Interviewer: One lysine stands out on this target, Acetobacteraceae biotin carboxyl carrier protein of acetyl-CoA carboxylase: the one that normally carries biotin. Our binder is a nanobody, numbered sequentially along its chain.

Target: MKGPAPSGPIDMEQLTALMSCMQQLGVRLLDYTAPDGTHLVLRAPEPSQSGQLALSEGAAAAPLPAPDAAPSSQLLASMHGVFYIAPSPGEDPYVQPGDVVEEGQPIGVLEAMKTLTRLEADYRCRILSILVKDATPVEPGMPLFSVEKLDD

Starting nanobody: QVQLQESGGGLVQAGGSLRLSCAASGGTSSLIMMAWFRQAPGKAREFAAGILLLGRTTDYEDSVKGRFTISRDNAKNTMYLQMNSLKPEDTAVYYCAAAPDGYDGSIDDESDYDYWGKGTQVTVSS

Modelled complex:
Amino acid sequence: MKGPAPSGPIDMEQLTALMSCMQQLGVRLLDYTAPDGTHLVLRAPEPSQSGQLALSEGAAAAPLPAPDAAPSSQLLASMHGVFYIAPSPGEDPYVQPGDVVEEGQPIGVLEAMKTLTRLEADYRCRILSILVKDATPVEPGMPLFSVEKLDD
Amino acid sequence: QVQLQESGGGLVQAGGSLRLSCAASGGTSSLIMMAWFRQAPGKAREFAAGILLLGRTTDYEDSVKGRFTISRDNAKNTMYLQMNSLKPEDTAVYYCAAAPDGYDGSIDDESDYDYWGKGTQVTVSS
């Protein structure tokens, strides 16, 4: 089967129109030959698979996404309750943004059913932000902290 | 070590009122819950009232609910129990108890309290 070849001065608008026409008519193969010998073949993929007429643009790489943010993770609530960030009103929070915490270090407290359960860091990390306010009701899986996991 | 000192007990007629105080001193750890337990003559010690210090959640044993009020003054590190409409059945030694930060705990479970006062006698005459 002949690979796709550009025919004369074809532009992207014409190509898009041809592809739309093929879809509207249910045509799965278009074979076009210009009088100057230029030959274009378009083949539609199965509907459940997107055909990659997106260029396998040879050596030209697509613009790369900017490498900018450090990977972040979240520390999640493990149970229903009310989340507290400090041992009592007016005291310093267990953690603040920028703090490095170790695995097992207390980062907050959950109150449920007249019971207090200590929240601890799952791994060594830096606290990036506190995602919930003090005294906020939480449920399992709700993010409490945005963190940067640290090796060590 | 945290030390707890109760005061305010005494003799009162039925229908009267007393206010118990529990002053905490000597520790470097923050407290996260405090409670009053009471032991009537010939009976096991039982929960009367408690407070979670973080959210100020309170709990009361059913027979005192509506008559007793627990509170805490963080500046004085003192817990209070206001006891109104006292009955002869309220006669007991009242113990102050406290738990430090760093442990899980239930407000009404006496085994979750590390620090205990010596107790103060409350006697309600009929």

Designer: That is the target's Lys114. All structures and binding effects here are computed, not measured. Each variant is compared with the incumbent, the best design so far.

Interviewer: The starting nanobody has no reliable pose, so its CDR2 Gly55 has no assignable partner. Does Gly55 to Tyr leave the target bound more firmly?

Designer: No, less firmly by prediction. The pose stays unresolved, so contacts offer no explanation.

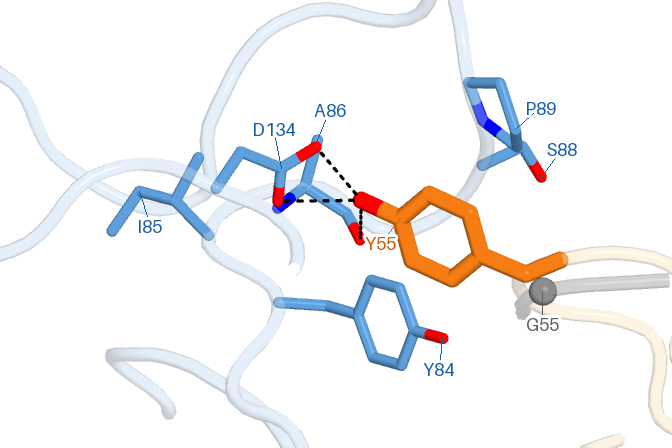
Gly55 to Tyr near target Tyr84 and Pro89, with the old residue gray, the new orange and the target blue. Only one of the repeated predictions is pictured each time, with dashes for its possible hydrogen bonds; only those that persist from model to model count as bonds in the text.

Interviewer: Does Gly55 to Asn do anything to binding?

Designer: Yes, it greatly strengthens predicted binding. A pose emerges, with Asn55 hydrogen-bonding to and resting against target Tyr84. The compact amide may fit where a ring cannot. This becomes the incumbent.

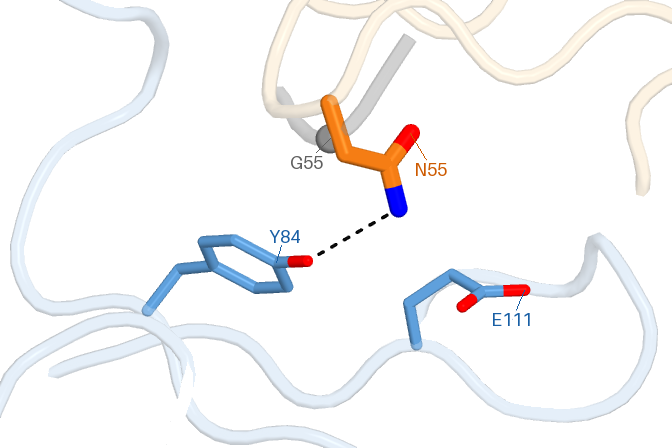
Gly55 to Asn, with target Tyr84 and Glu111.

Interviewer: Binder Leu52, in CDR2, touches target Glu111, Lys114 and Leu116. Would Leu52 to Phe mature affinity?

Designer: No, predicted affinity erodes sharply. The ring adds target Thr115, and binder Leu54 reaches Pro87, but binder Ile32 leaves Val109. In this setting, the bulk may displace neighbors.

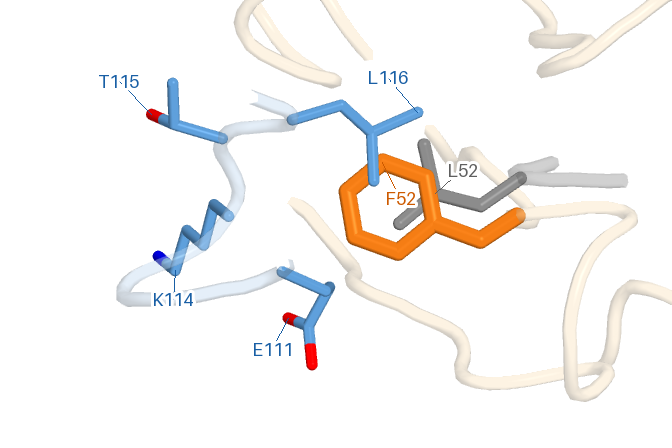
Leu52 to Phe, with target Glu111, Lys114, Thr115 and Leu116.

Interviewer: CDR1's Ile32 touches target Val109 and Leu116; CDR3's Asp101 touches Pro87 and hydrogen-bonds to Tyr94. Do Ile32 to Val, Leu52 to Phe and Asp101 to Leu together tighten the hold?

Designer: No, the modelled hold loosens. Val32 meets target Pro87 and Leu116, Phe52 adds Thr115, and Leu101 meets Val109 and Arg118. Lost hydrogen bonds to Tyr94, Lys114 and Arg118 may outweigh that packing and a new backbone bond to Arg118.

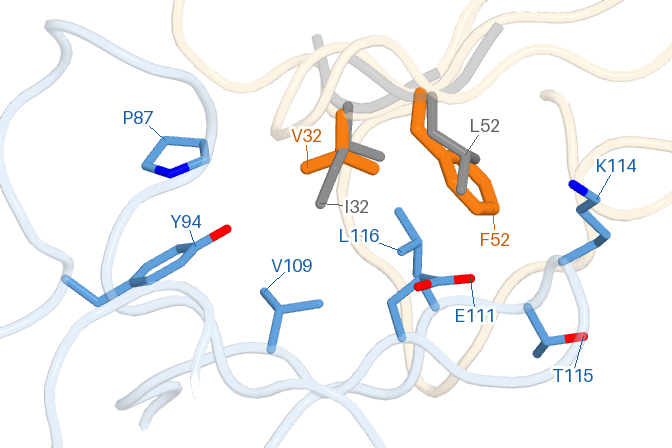
Leu52 to Phe and Ile32 to Val, with target Pro87, Val109, Lys114 and Leu116.

Interviewer: Binder Asn55 holds target Tyr84, CDR2's Asp59 forms a salt bridge with Lys114, and CDR3's Tyr103 has no lasting partner. Do Asn55 to Gly, Asp59 to Trp and Tyr103 to Pro affect binding?

Designer: Yes, they greatly weaken predicted binding, leaving no dependable pose. Removing both polar contacts may matter, but no mutation is isolated.

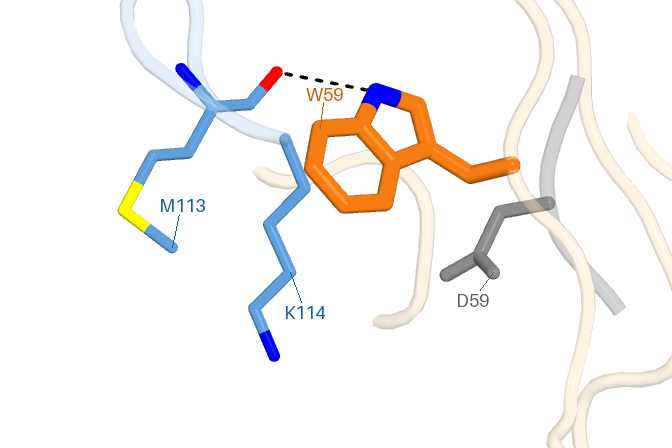
Asp59 to Trp, with target Met113 and Lys114.

Interviewer: CDR2's Leu54 lies against target Tyr84, Val109 and Leu116. Would Leu54 to Ala, with Asn55 to Gly and Asp59 to Trp, mature affinity?

Designer: Yes, predicted affinity matures, and all three carry forward. Ala54 touches target Tyr84 and bonds backbone to backbone with Pro87. Gly55's backbone and binder Thr57 hydrogen-bond to Glu111. Trp59 covers Met113 and Lys114, while binder Asp108 takes over the salt bridge. Smaller side chains plausibly let CDR2 settle closer, though the credit is shared.

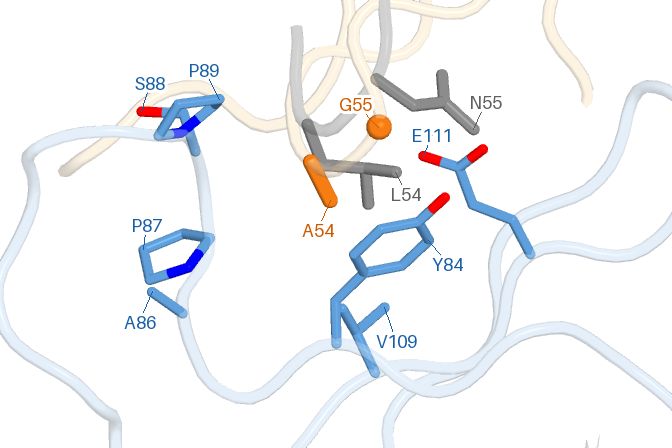
Leu54 to Ala and Asn55 to Gly, with target Tyr84, Pro87 and Glu111.

Interviewer: CDR2's Arg56 now touches target Pro89, Trp59 covers Met113 and Lys114, and Tyr103 grazes Arg118. Is the grip firmer with Arg56 to Leu, Trp59 to Glu and Tyr103 to Gln?

Designer: No, about as firm in the model, so the incumbent stays. Leu56 keeps target Pro89, Glu59 keeps only Lys114, and Gln103 brushes Leu116 and Arg118. These positions seem tolerant, unless the effects cancel.

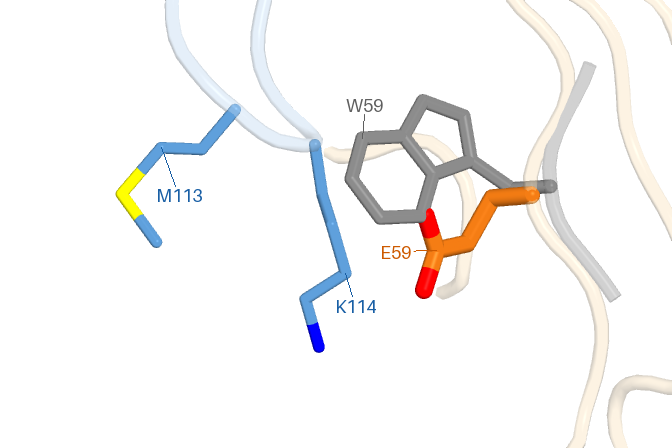
Trp59 to Glu, with target Met113 and Lys114.

Interviewer: CDR2's Leu53 skims target Pro87 through Pro89, Asp101 bonds to Tyr94, and CDR3's Ser106 skims Lys114 and Thr115. Do Leu53 to Val, Asp101 to Ala and Ser106 to Lys change binding?

Designer: Yes, predicted binding falls steeply, and the pose becomes uncertain. Alanine cannot make the Tyr94 bond, and lysine may repel target Lys114, but neither explanation is tested alone.

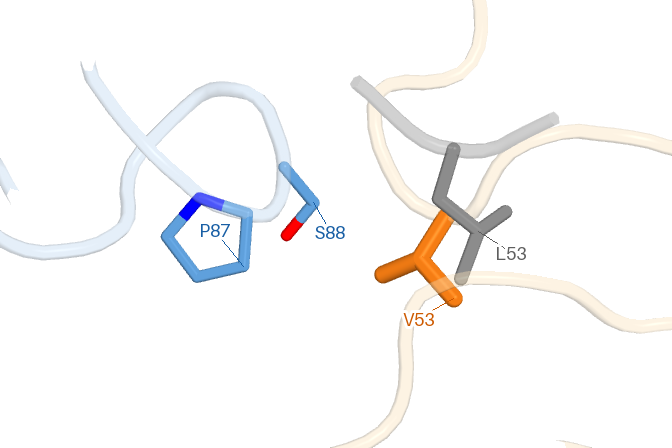
Leu53 to Val overlaid on the earlier pose, with target Pro87 and Ser88.

Interviewer: CDR3's Gly105 shares a backbone hydrogen bond with target Leu116. Is Gly105 to Leu affinity-maturing?

Designer: No, it erodes predicted affinity. The bond survives, and binder Ile32 and Leu53 gain packing, but binder Ser30 loses target Pro87 and Glu91, and Leu52 loses Lys114. The added side chain may shift this binder's seating.

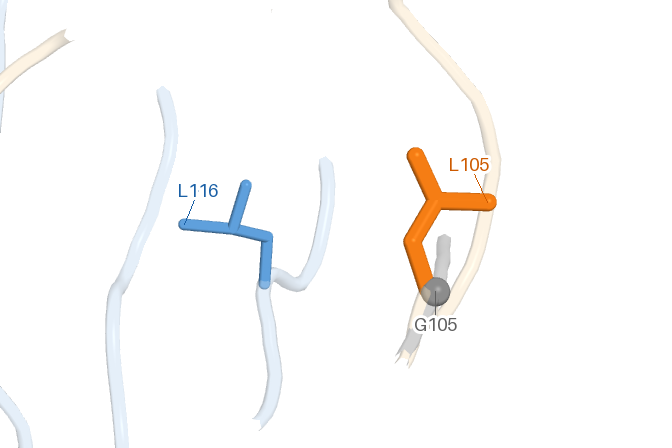
Gly105 to Leu, with target Leu116.

Interviewer: Does Asp101 to Leu alone, replacing the partner of target Tyr94, give a firmer hold?

Designer: No, a much weaker one is predicted. Leu101 reaches target Val109 and Arg118 but abandons Tyr94, and the same Ser30 and Leu52 contacts disappear. The new packing apparently cannot repay those losses.

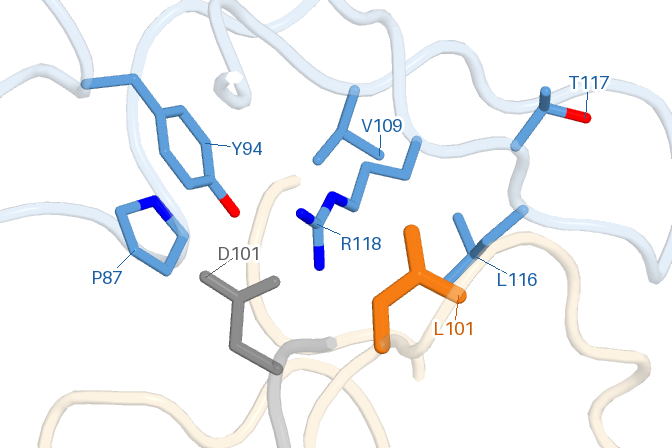
Asp101 to Leu, with target Tyr94, Val109 and Arg118.

Interviewer: Binder Tyr103 only grazes target Arg118. Does Tyr103 to Pro do anything by itself?

Designer: Not really, it is predicted to be neutral and isn't kept. Pro103 gains a backbone bond and Asp101 a salt bridge with target Arg118, while binder Gly102 and Asp104 lose their bonds to it. It looks like an even trade.

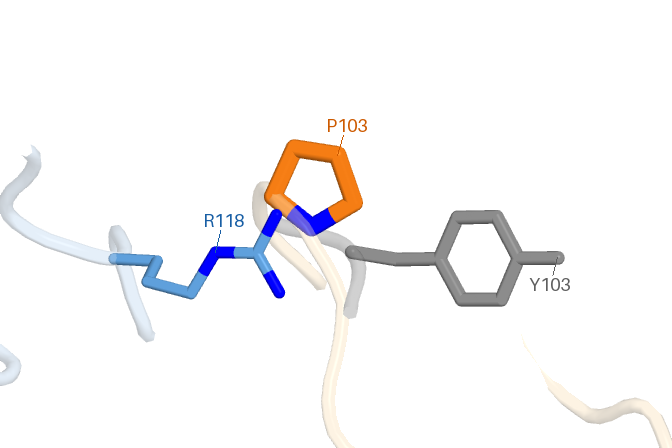
Tyr103 to Pro, with target Arg118.

Interviewer: Binder Leu52 still touches target Glu111, Lys114 and Leu116. Would Leu52 to Phe mature this incumbent's affinity?

Designer: Yes, predicted affinity rises, and Phe52 stays. It adds target Thr115 again, now without costing contacts elsewhere. Perhaps the remodelled CDR2, with its smaller Ala54, accommodates the ring.

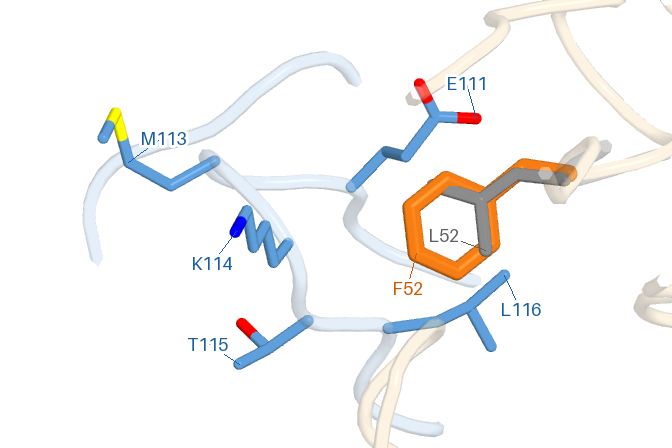
Leu52 to Phe, with target Glu111, Lys114, Thr115 and Leu116.

Interviewer: Binder Ala54 meets target Tyr84 and Pro87, Thr57 bonds to Glu111, and Asp108 pairs with Lys114. Do Ala54 to Leu, Thr57 to Ile and Asp108 to Ser bind the target more firmly?

Designer: No, far less firmly by prediction, with no trustworthy pose. Losing a hydroxyl and a charge while restoring bulk could explain it, but their shares are unknown.

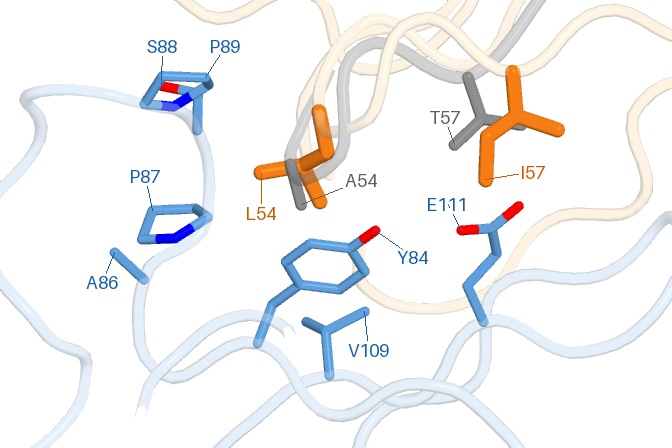
Ala54 to Leu and Thr57 to Ile, with target Tyr84, Pro87 and Glu111.

Interviewer: Binder Ile32 touches target Leu116, Asp101 bonds to Tyr94, and Gly105 to Leu116's backbone. What do Ile32 to Val, Asp101 to Leu and Gly105 to Leu do together?

Designer: They strengthen predicted binding and carry forward. Val32 adds target Pro87, Leu105 keeps the backbone bond, and Leu101 spans Tyr94, Val109 and Arg118, although binder Ser30 and Arg56 lose contacts. Each leucine hurt alone on the previous incumbent. Retaining Tyr94 packing may help, but no single mutation earns the credit.

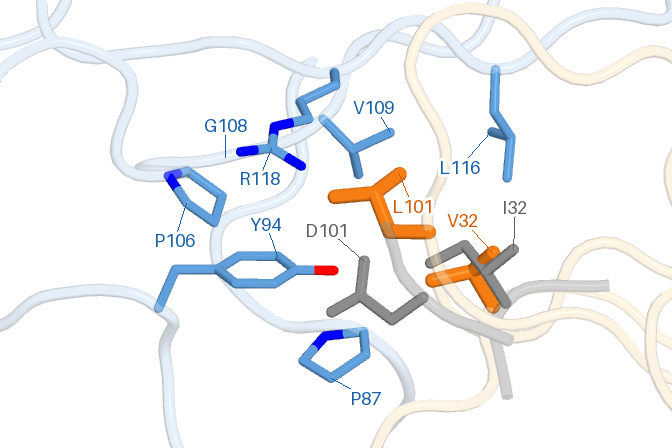
Asp101 to Leu and Ile32 to Val, with target Pro87, Tyr94, Val109 and Arg118.

Interviewer: CDR1's Ser30 now just brushes target Pro87. Would Ser30 to Val mature affinity?

Designer: No, predicted affinity stays flat. Valine is equally peripheral, probably too distant to matter, so serine stays.

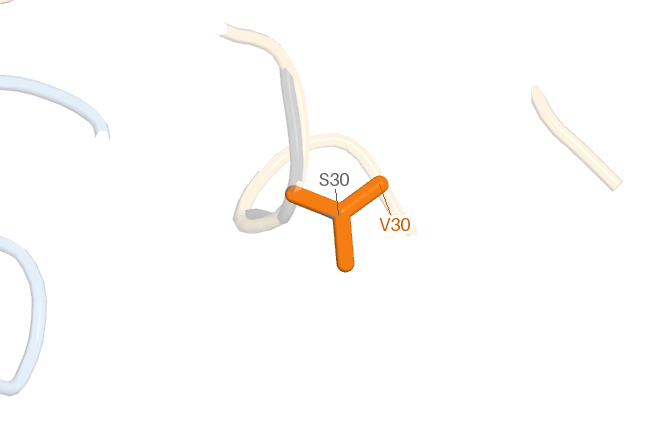
Ser30 to Val, with no target residue close enough to draw.

Interviewer: Which design comes out best?

Designer: The one carrying Val32, Phe52, Ala54, Trp59, Leu101 and Leu105, with Gly55 restored. It has a confidently modelled interface and far stronger predicted binding than the start.

Final nanobody: QVQLQESGGGLVQAGGSLRLSCAASGGTSSLVMMAWFRQAPGKAREFAAGIFLAGRTTWYEDSVKGRFTISRDNAKNTMYLQMNSLKPEDTAVYYCAAAPLGYDLSIDDESDYDYWGKGTQVTVSS

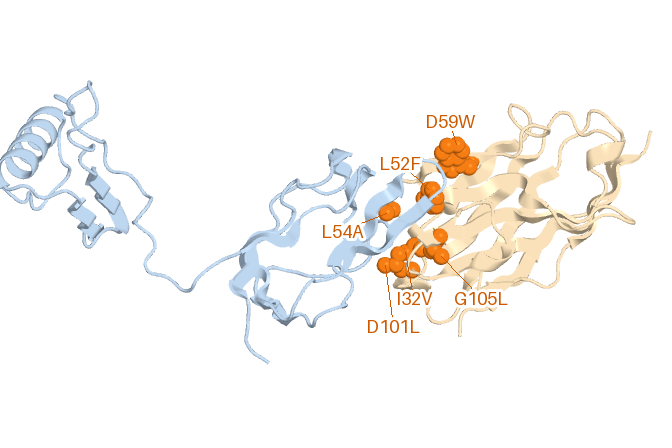
The final complex, target pale blue and binder pale orange, with side chains that differ from the start as orange spheres.

Interviewer: What does this target want from a binder?

Designer: The predictions favor surrounding target Lys114 with an acid at binder position 108 and packing from Phe52, Ile107 and the seemingly replaceable Trp59. They favor a CDR3 running along the target's strand, with the backbones of binder 103, 105 and 107 bonding to Arg118, Leu116 and Lys114, and Asp104 bonding to Thr117.

The best model also has a small residue at binder 54 against target Tyr84, a hydroxyl at 57 for Glu111, and hydrophobic side chains at 32, for Pro87 and Leu116, and 101, for Tyr94 and Val109.

The predictions discourage leaving Tyr94 uncovered or stripping the polar partners of Glu111 and Lys114 together. Above all, avoid judging added bulk out of context: Phe52, Leu101 and Leu105 each lower predicted binding in one setting yet belong to the best design.